User: What chemical problem does this site on the phage tail assembly chaperone-like domain-containing protein pose for an antibody Fv?

Target sequence: MIIEAILKLNPKAEVSVSGDDINTIVWENGTPPIPKEQILAIIPQVELDIALDNLRAKRNKLLADSDYIVLADSTITPAKKSEWMNYRTALRNLTQGLDTIEKVNNVAYPLKPSK

Starting Fv: VH: DVQLQESGPSLVKPSQTLSLTCSVTGDSVTSDFWSWIRKFPGNRLEYMGYVLDDGGTIYNPSLKSRISITRDTSKNQYYLDLNSVTTEDTATYYCANDSGDYWGQGTLVTVSA VL: DIVLTQSPATLSVTPGNSVSLSCRASQSVGTDLHWYQQKSHESPRLLIKYADSLESGIPSRFSGSGSGTDFTLSINSVETEDFGMYFCQQNNGLPLTFGGGTKLEIK

Reply: The binder must accommodate charged and polar helical surfaces beside a loop that mixes hydrophobic side chains with backbone groups able to hydrogen-bond. The structures and binding outcomes here are all predictions, with no affinity measurements behind them. Numbering is sequential along each chain; binder residues carry VH or VL, and unprefixed residues are the target's.

User: With the starting Fv as the reference, what do VL Lys49Leu, VL Tyr50Asn and VL Gly93Leu do?

Reply: Predicted binding is greatly reduced, and the reference stays. In the reference, VL Lys49 forms a salt bridge with Glu83, VL Tyr50 lies between the helix and Leu111, and VL Gly93 grazes Ala108. The variant cannot be placed reliably, and no single edit can be blamed.

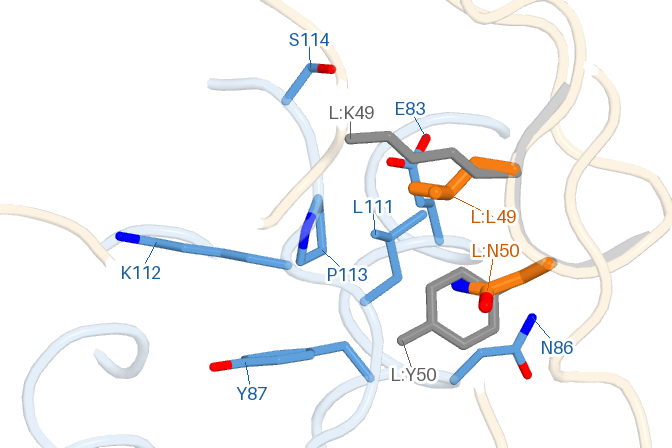
VL Lys49Leu and VL Tyr50Asn are overlaid on the reference pose near Glu83 and Leu111, with old side chains gray, new ones orange and target residues blue. Throughout, dashed lines are the polar contacts of just the one model drawn; the text follows the consensus of the predictions, so the two can differ.

User: What about VL Tyr50Asp alone?

Reply: It underperforms severely in silico and is dropped. The tyrosine rests against Glu83, Asn86, Tyr87 and Leu111 and hydrogen-bonds to the Leu111 backbone. No dependable pose emerges for aspartate, which probably sacrifices that broad contact while bringing negative charge near Glu83.

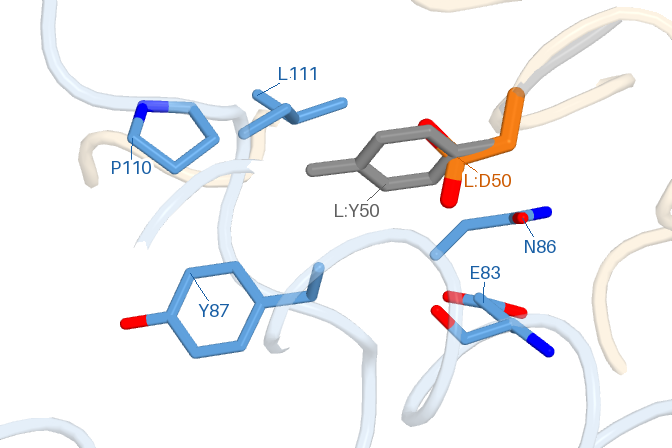
VL Tyr50Asp is overlaid on the reference pose beside Glu83, Asn86, Tyr87 and Leu111.

User: How do VH Phe33Trp and VH Ile58Val fare?

Reply: The pair outperforms the reference in silico and is carried forward. VH Trp33 keeps the phenylalanine's contact with Tyr109 and also reaches Leu62 and Lys112. VH Val58 meets Tyr109, whereas isoleucine only skims Asn105 and Val107. Elsewhere, VH Asp32 gains a salt bridge to Lys112. The larger ring plausibly covers more nonpolar surface, but this step isolates neither edit.

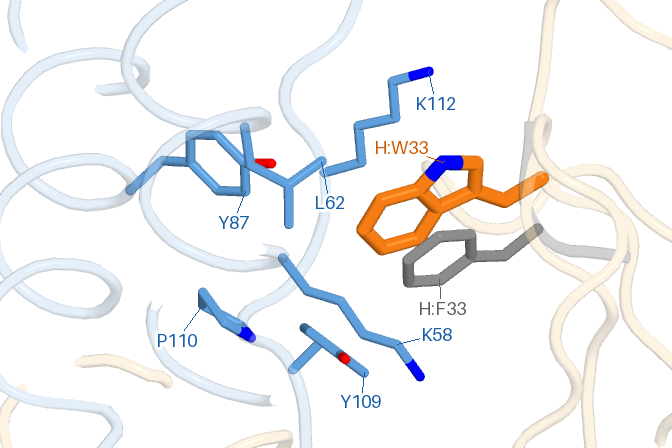
VH Phe33Trp is shown with Leu62, Tyr109 and Lys112.

User: What happens with VH Asp98Gln?

Reply: Predicted binding is improved, making this the reference. In CDR-H3, the aspartate makes only glancing contact with the target loop. Glutamine hydrogen-bonds to the backbone of Pro110 and Lys112 and leans on Leu111. Its longer reach and its amide, which can donate as well as accept hydrogen bonds, likely suit this exposed backbone.

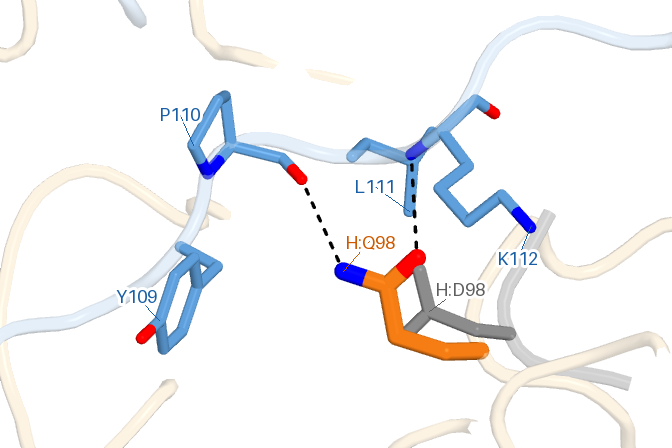
VH Asp98Gln appears alongside Pro110, Leu111 and Lys112.

User: And VL Thr31Val?

Reply: Predicted binding is essentially unchanged, so the reference keeps threonine. This CDR-L1 edit replaces a hydroxyl with a methyl, turning a hydrogen bond to Asn86 into simple packing. The exchange appears to be about even.

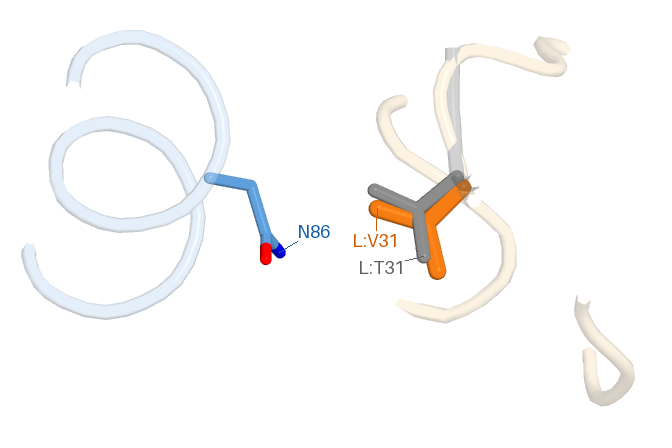
VL Thr31Val is shown next to Asn86.

User: What does VH Asp32Tyr do?

Reply: It roughly ties with the reference in silico and is not kept. This CDR-H1 position trades its salt bridge with Lys112 for contact with Ser114. Meanwhile VH Asp53 pairs with Lys112, which may compensate, although it also approaches the negative Asp65.

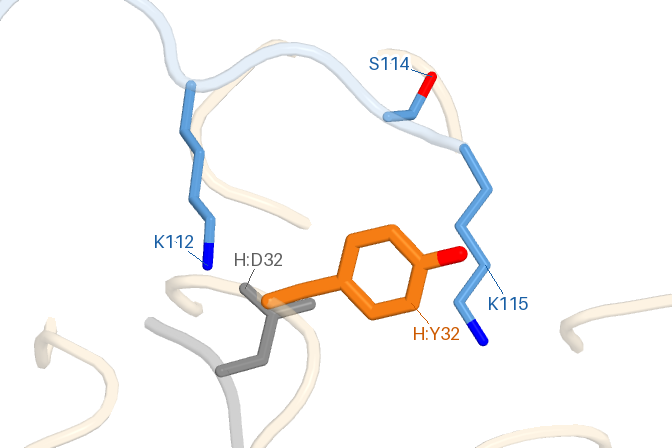
VH Asp32Tyr is drawn with Lys112, Ser114 and Lys115.

User: How does VL Ser53Trp compare?

Reply: Predicted binding is about the same, and the reference stands. Tryptophan extends this CDR-L2 contact from Glu83 to Asn86, but other contacts shift, and the salt bridge between VH Asp32 and Lys112 disappears. Gains and losses may cancel.

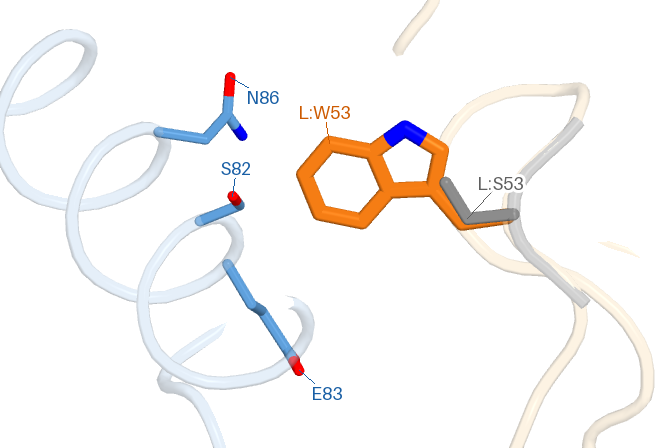
VL Ser53Trp is shown near Ser82, Glu83 and Asn86, with the old binder overlaid on the new pose.

User: What follows from VH Trp33Phe, VH Val58Arg and VH Gln98Asp?

Reply: This combination underperforms in silico and is set aside. VH Arg58 hydrogen-bonds to the backbone of Asn105 and Val107, but VH Phe33 loses Leu62 and Lys112, and VH Asp98 loses the glutamine's backbone bonds. The salt bridge from VL Lys49 to Glu83 also goes. Undoing the glutamine probably contributes, given its benefit alone.

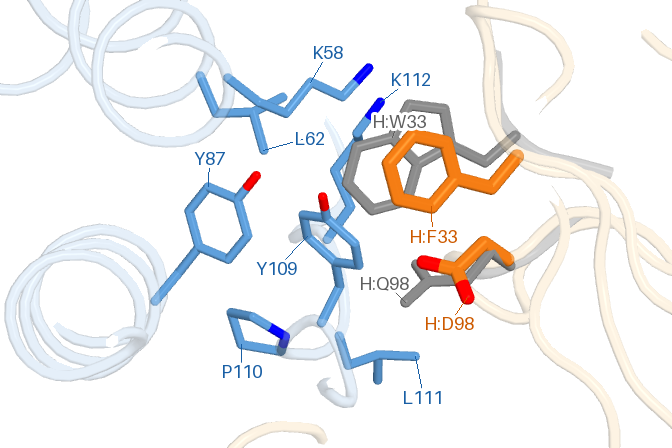
VH Trp33Phe and VH Gln98Asp appear with Lys58, Leu62 and the loop from Tyr109 to Lys112.

User: What about VH Leu52Tyr?

Reply: Predicted binding is reduced, so leucine stays. Either side chain touches Tyr109, but with tyrosine here, the CDR-H2 neighbours VH Tyr50 and VH Val58 lose their packing against it, and VH Gln98 loses Leu111. The bulkier ring seems to disturb a shared fit.

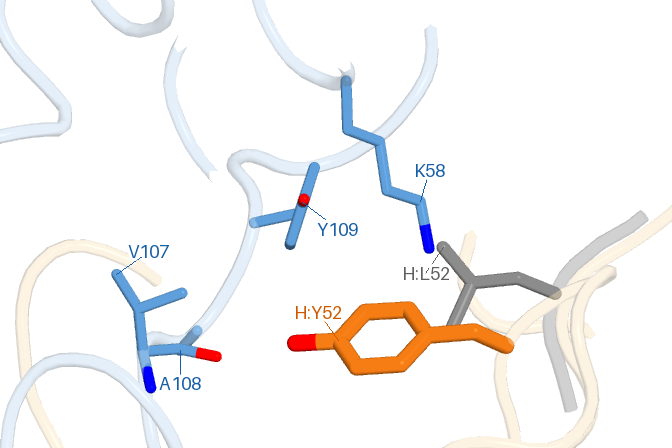
VH Leu52Tyr is shown near Lys58, Val107 and Tyr109.

User: And VL Leu54Val?

Reply: The variant performs much like the reference in silico and is not adopted. This CDR-L2 leucine only brushes Ala79, and valine makes no persistent contact, so there is apparently little to lose.

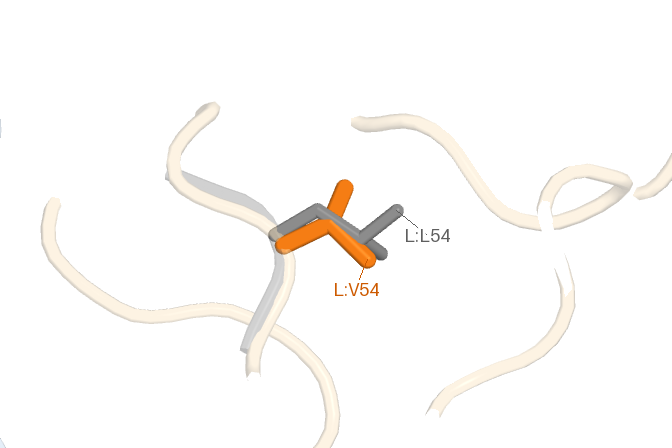
VL Leu54Val is shown with no target residue close enough to draw.

User: What do VH Ser31Ala and VH Tyr50Trp give?

Reply: Predicted binding is sharply reduced, and both are discarded. VH Ser31 hardly reaches Lys112 and Lys115, whereas VH Tyr50 sits against Tyr109 and bonds to its backbone. That makes the larger, hydroxyl-free tryptophan the likelier cause, though the edits are not separated and the variant's pose is uncertain.

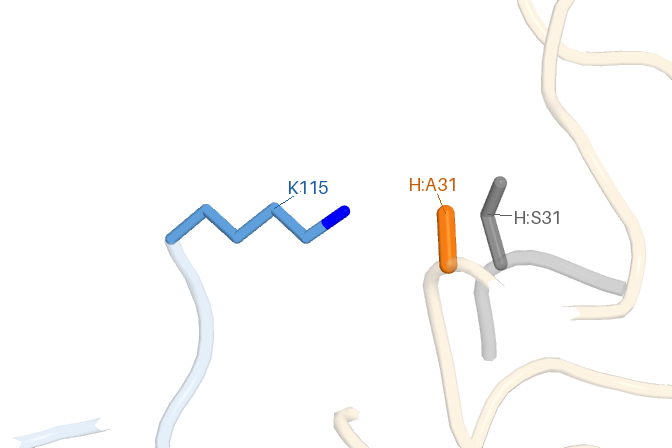
VH Ser31Ala is drawn beside Lys115.

User: How about VH Asp53Asn, VH Ser99Phe and VL Leu96Met?

Reply: They underperform by a wide margin in silico, leaving the reference in place. There, VH Asp53 pairs with Lys58, VH Ser99 lies against Lys112, and VL Leu96 skims Ala108. Phenylalanine might crowd the loop, but without a trustworthy pose the contacts cannot settle the cause.

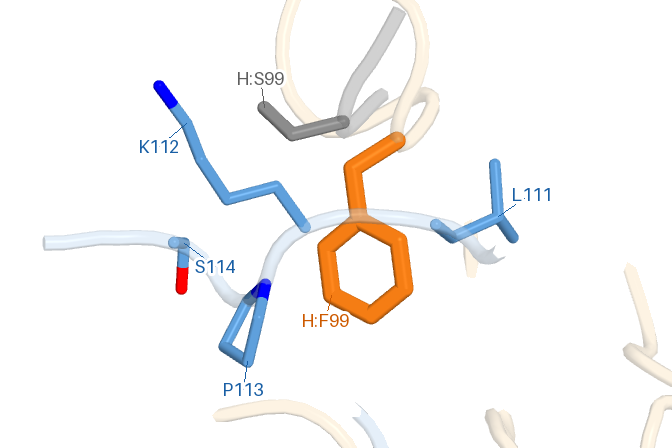
VH Ser99Phe appears with Leu111, Lys112, Pro113 and Ser114.

User: What comes of VH Asp53Ser, VL Thr31Val and VL Leu94Ser?

Reply: Predicted binding is improved, and all three enter the reference. VL Ser94 in CDR-L3 replaces leucine's packing against Asn106 and Ala108 with a hydrogen bond to the Asn106 backbone. VH Ser53 gives up the Lys58 salt bridge, and VL Val31 rests on Asn86. Elsewhere, VH Gln98 and VH Ser99 gain bonds to the backbone of Tyr109 and Lys112, respectively. Backbone recognition may explain the gain, but only the valine has a step of its own, where it is neutral.

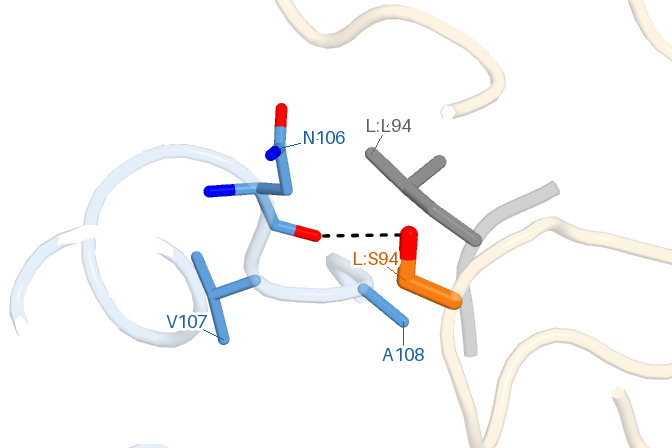
VL Leu94Ser is shown beside Asn106, Val107 and Ala108.

User: What about VH Leu52Gly with VL Tyr50Val?

Reply: The pair falls far below the reference in silico and is rejected. Glycine removes a side chain that touches Tyr109, and valine is probably too short to span helix and loop as VL Tyr50 does. Either loss could matter, and the new contacts cannot be modelled with confidence.

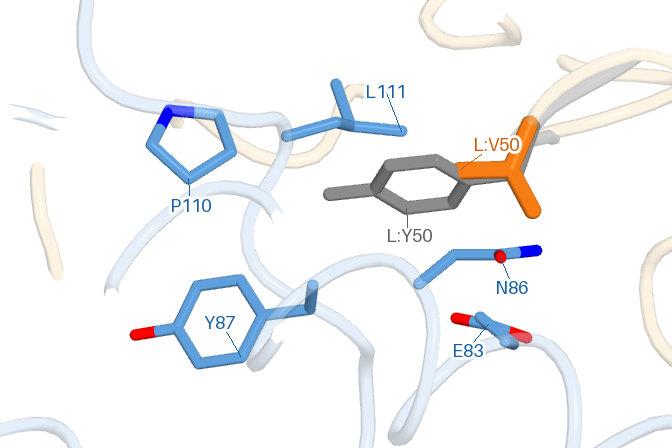
VL Tyr50Val is overlaid on the reference pose near Glu83, Asn86, Tyr87 and Leu111.

User: How do VH Trp33Phe, VL Val31Gly and VL Asp32Ser fare?

Reply: Predicted binding is reduced, so the reference holds. VH Phe33 keeps Leu62 and Lys112 this time but loses Tyr109. In CDR-L1, VL Gly31 lets go of Asn86 and VL Ser32 of Pro110. Every side chain shrinks, so thinner packing is a plausible joint cause.

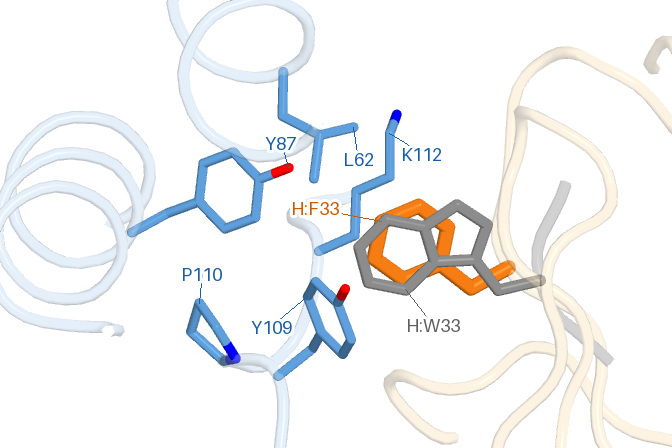
VH Trp33Phe is drawn with Leu62, Tyr109 and Lys112.

User: And VH Asp101Leu with VL Tyr50Ile?

Reply: This variant underperforms in silico and is not kept. VH Leu101 loses the aspartate's hydrogen bond to Ser114. VL Ile50 still touches Glu83 and Asn86, but no longer Tyr87 or Leu111. Hydrophobicity alone seems not to replace the tyrosine, though either edit may contribute.

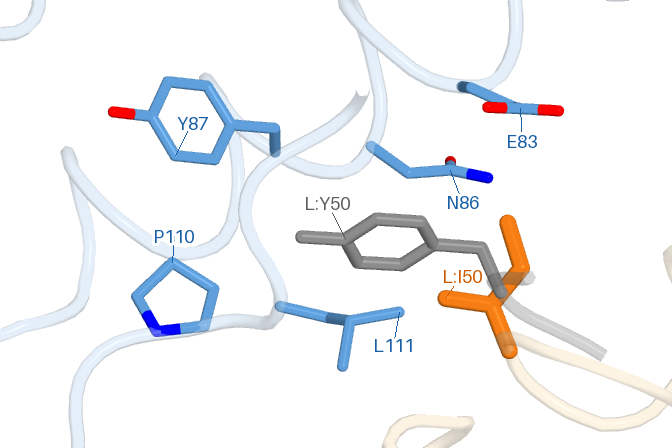
VL Tyr50Ile appears with Glu83, Asn86, Tyr87 and Leu111.

User: What do VH Asp32Ile, VH Leu52Ile and VL Asn91Phe do?

Reply: Predicted binding is drastically reduced, and none is retained. In the reference, VH Asp32 pairs with Lys112, VH Leu52 touches Tyr109, and VL Asn91 bonds to the Tyr109 backbone while nestling against Pro110 and Leu111. Phenylalanine lacks that amide and may not fit, but no reliable pose is available to check this.

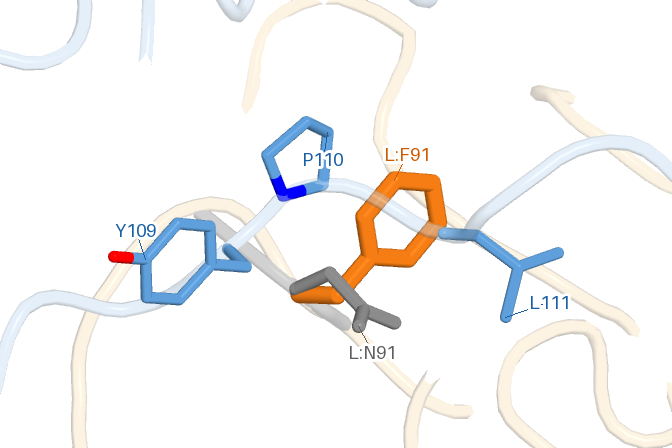
VL Asn91Phe is overlaid on the reference pose beside Tyr109, Pro110 and Leu111.

User: Which design is best overall?

Reply: The current reference, which far outperforms the start in silico and has a confidently predicted interface. It carries VH Phe33Trp, VH Asp53Ser, VH Ile58Val, VH Asp98Gln, VL Thr31Val and VL Leu94Ser.

Final Fv: VH: DVQLQESGPSLVKPSQTLSLTCSVTGDSVTSDWWSWIRKFPGNRLEYMGYVLSDGGTVYNPSLKSRISITRDTSKNQYYLDLNSVTTEDTATYYCANQSGDYWGQGTLVTVSA VL: DIVLTQSPATLSVTPGNSVSLSCRASQSVGVDLHWYQQKSHESPRLLIKYADSLESGIPSRFSGSGSGTDFTLSINSVETEDFGMYFCQQNNGSPLTFGGGTKLEIK

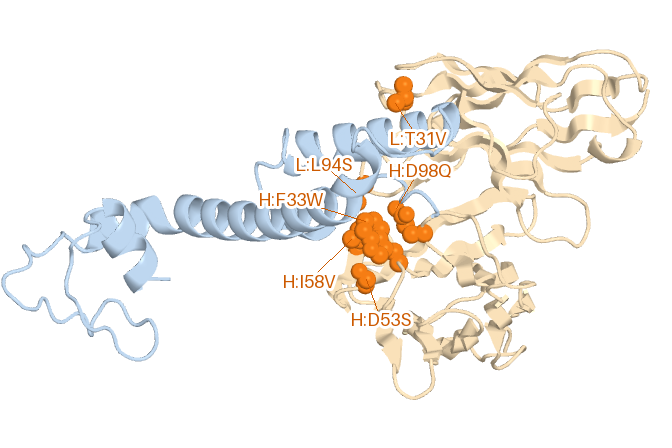
The whole final complex shows the target in pale blue, the binder in pale orange and the side chains that differ from the start as orange spheres.

User: What does this target want from a binder?

Reply: The predictions favor polar side chains that hydrogen-bond to the loop backbone between Asn106 and Lys112. VH Gln98 has the most direct support, and VH Ser99, VL Asn91 and VL Ser94 fit the same pattern. Around Tyr109, they favor the aromatic VH Trp33 and VH Tyr50 alongside the aliphatic VH Leu52 and VH Val58. VL Tyr50 supplies a ring and hydroxyl that link the helix to Leu111, and every variant replacing it underperforms in silico.

In the final model, VL Lys49 pairs with Glu83, VH Asp32 with Lys112 and VH Asp54 with Lys58, although VH Asp32 appears replaceable. The predictions argue against shrinking VL Tyr50 or putting tyrosine at VH position 52. Less certainly, since those edits come in groups, they also disfavor enlarging VH Tyr50, trimming the CDR-L1 contacts, or placing bulky rings where VH Ser99 and VL Asn91 meet the target backbone.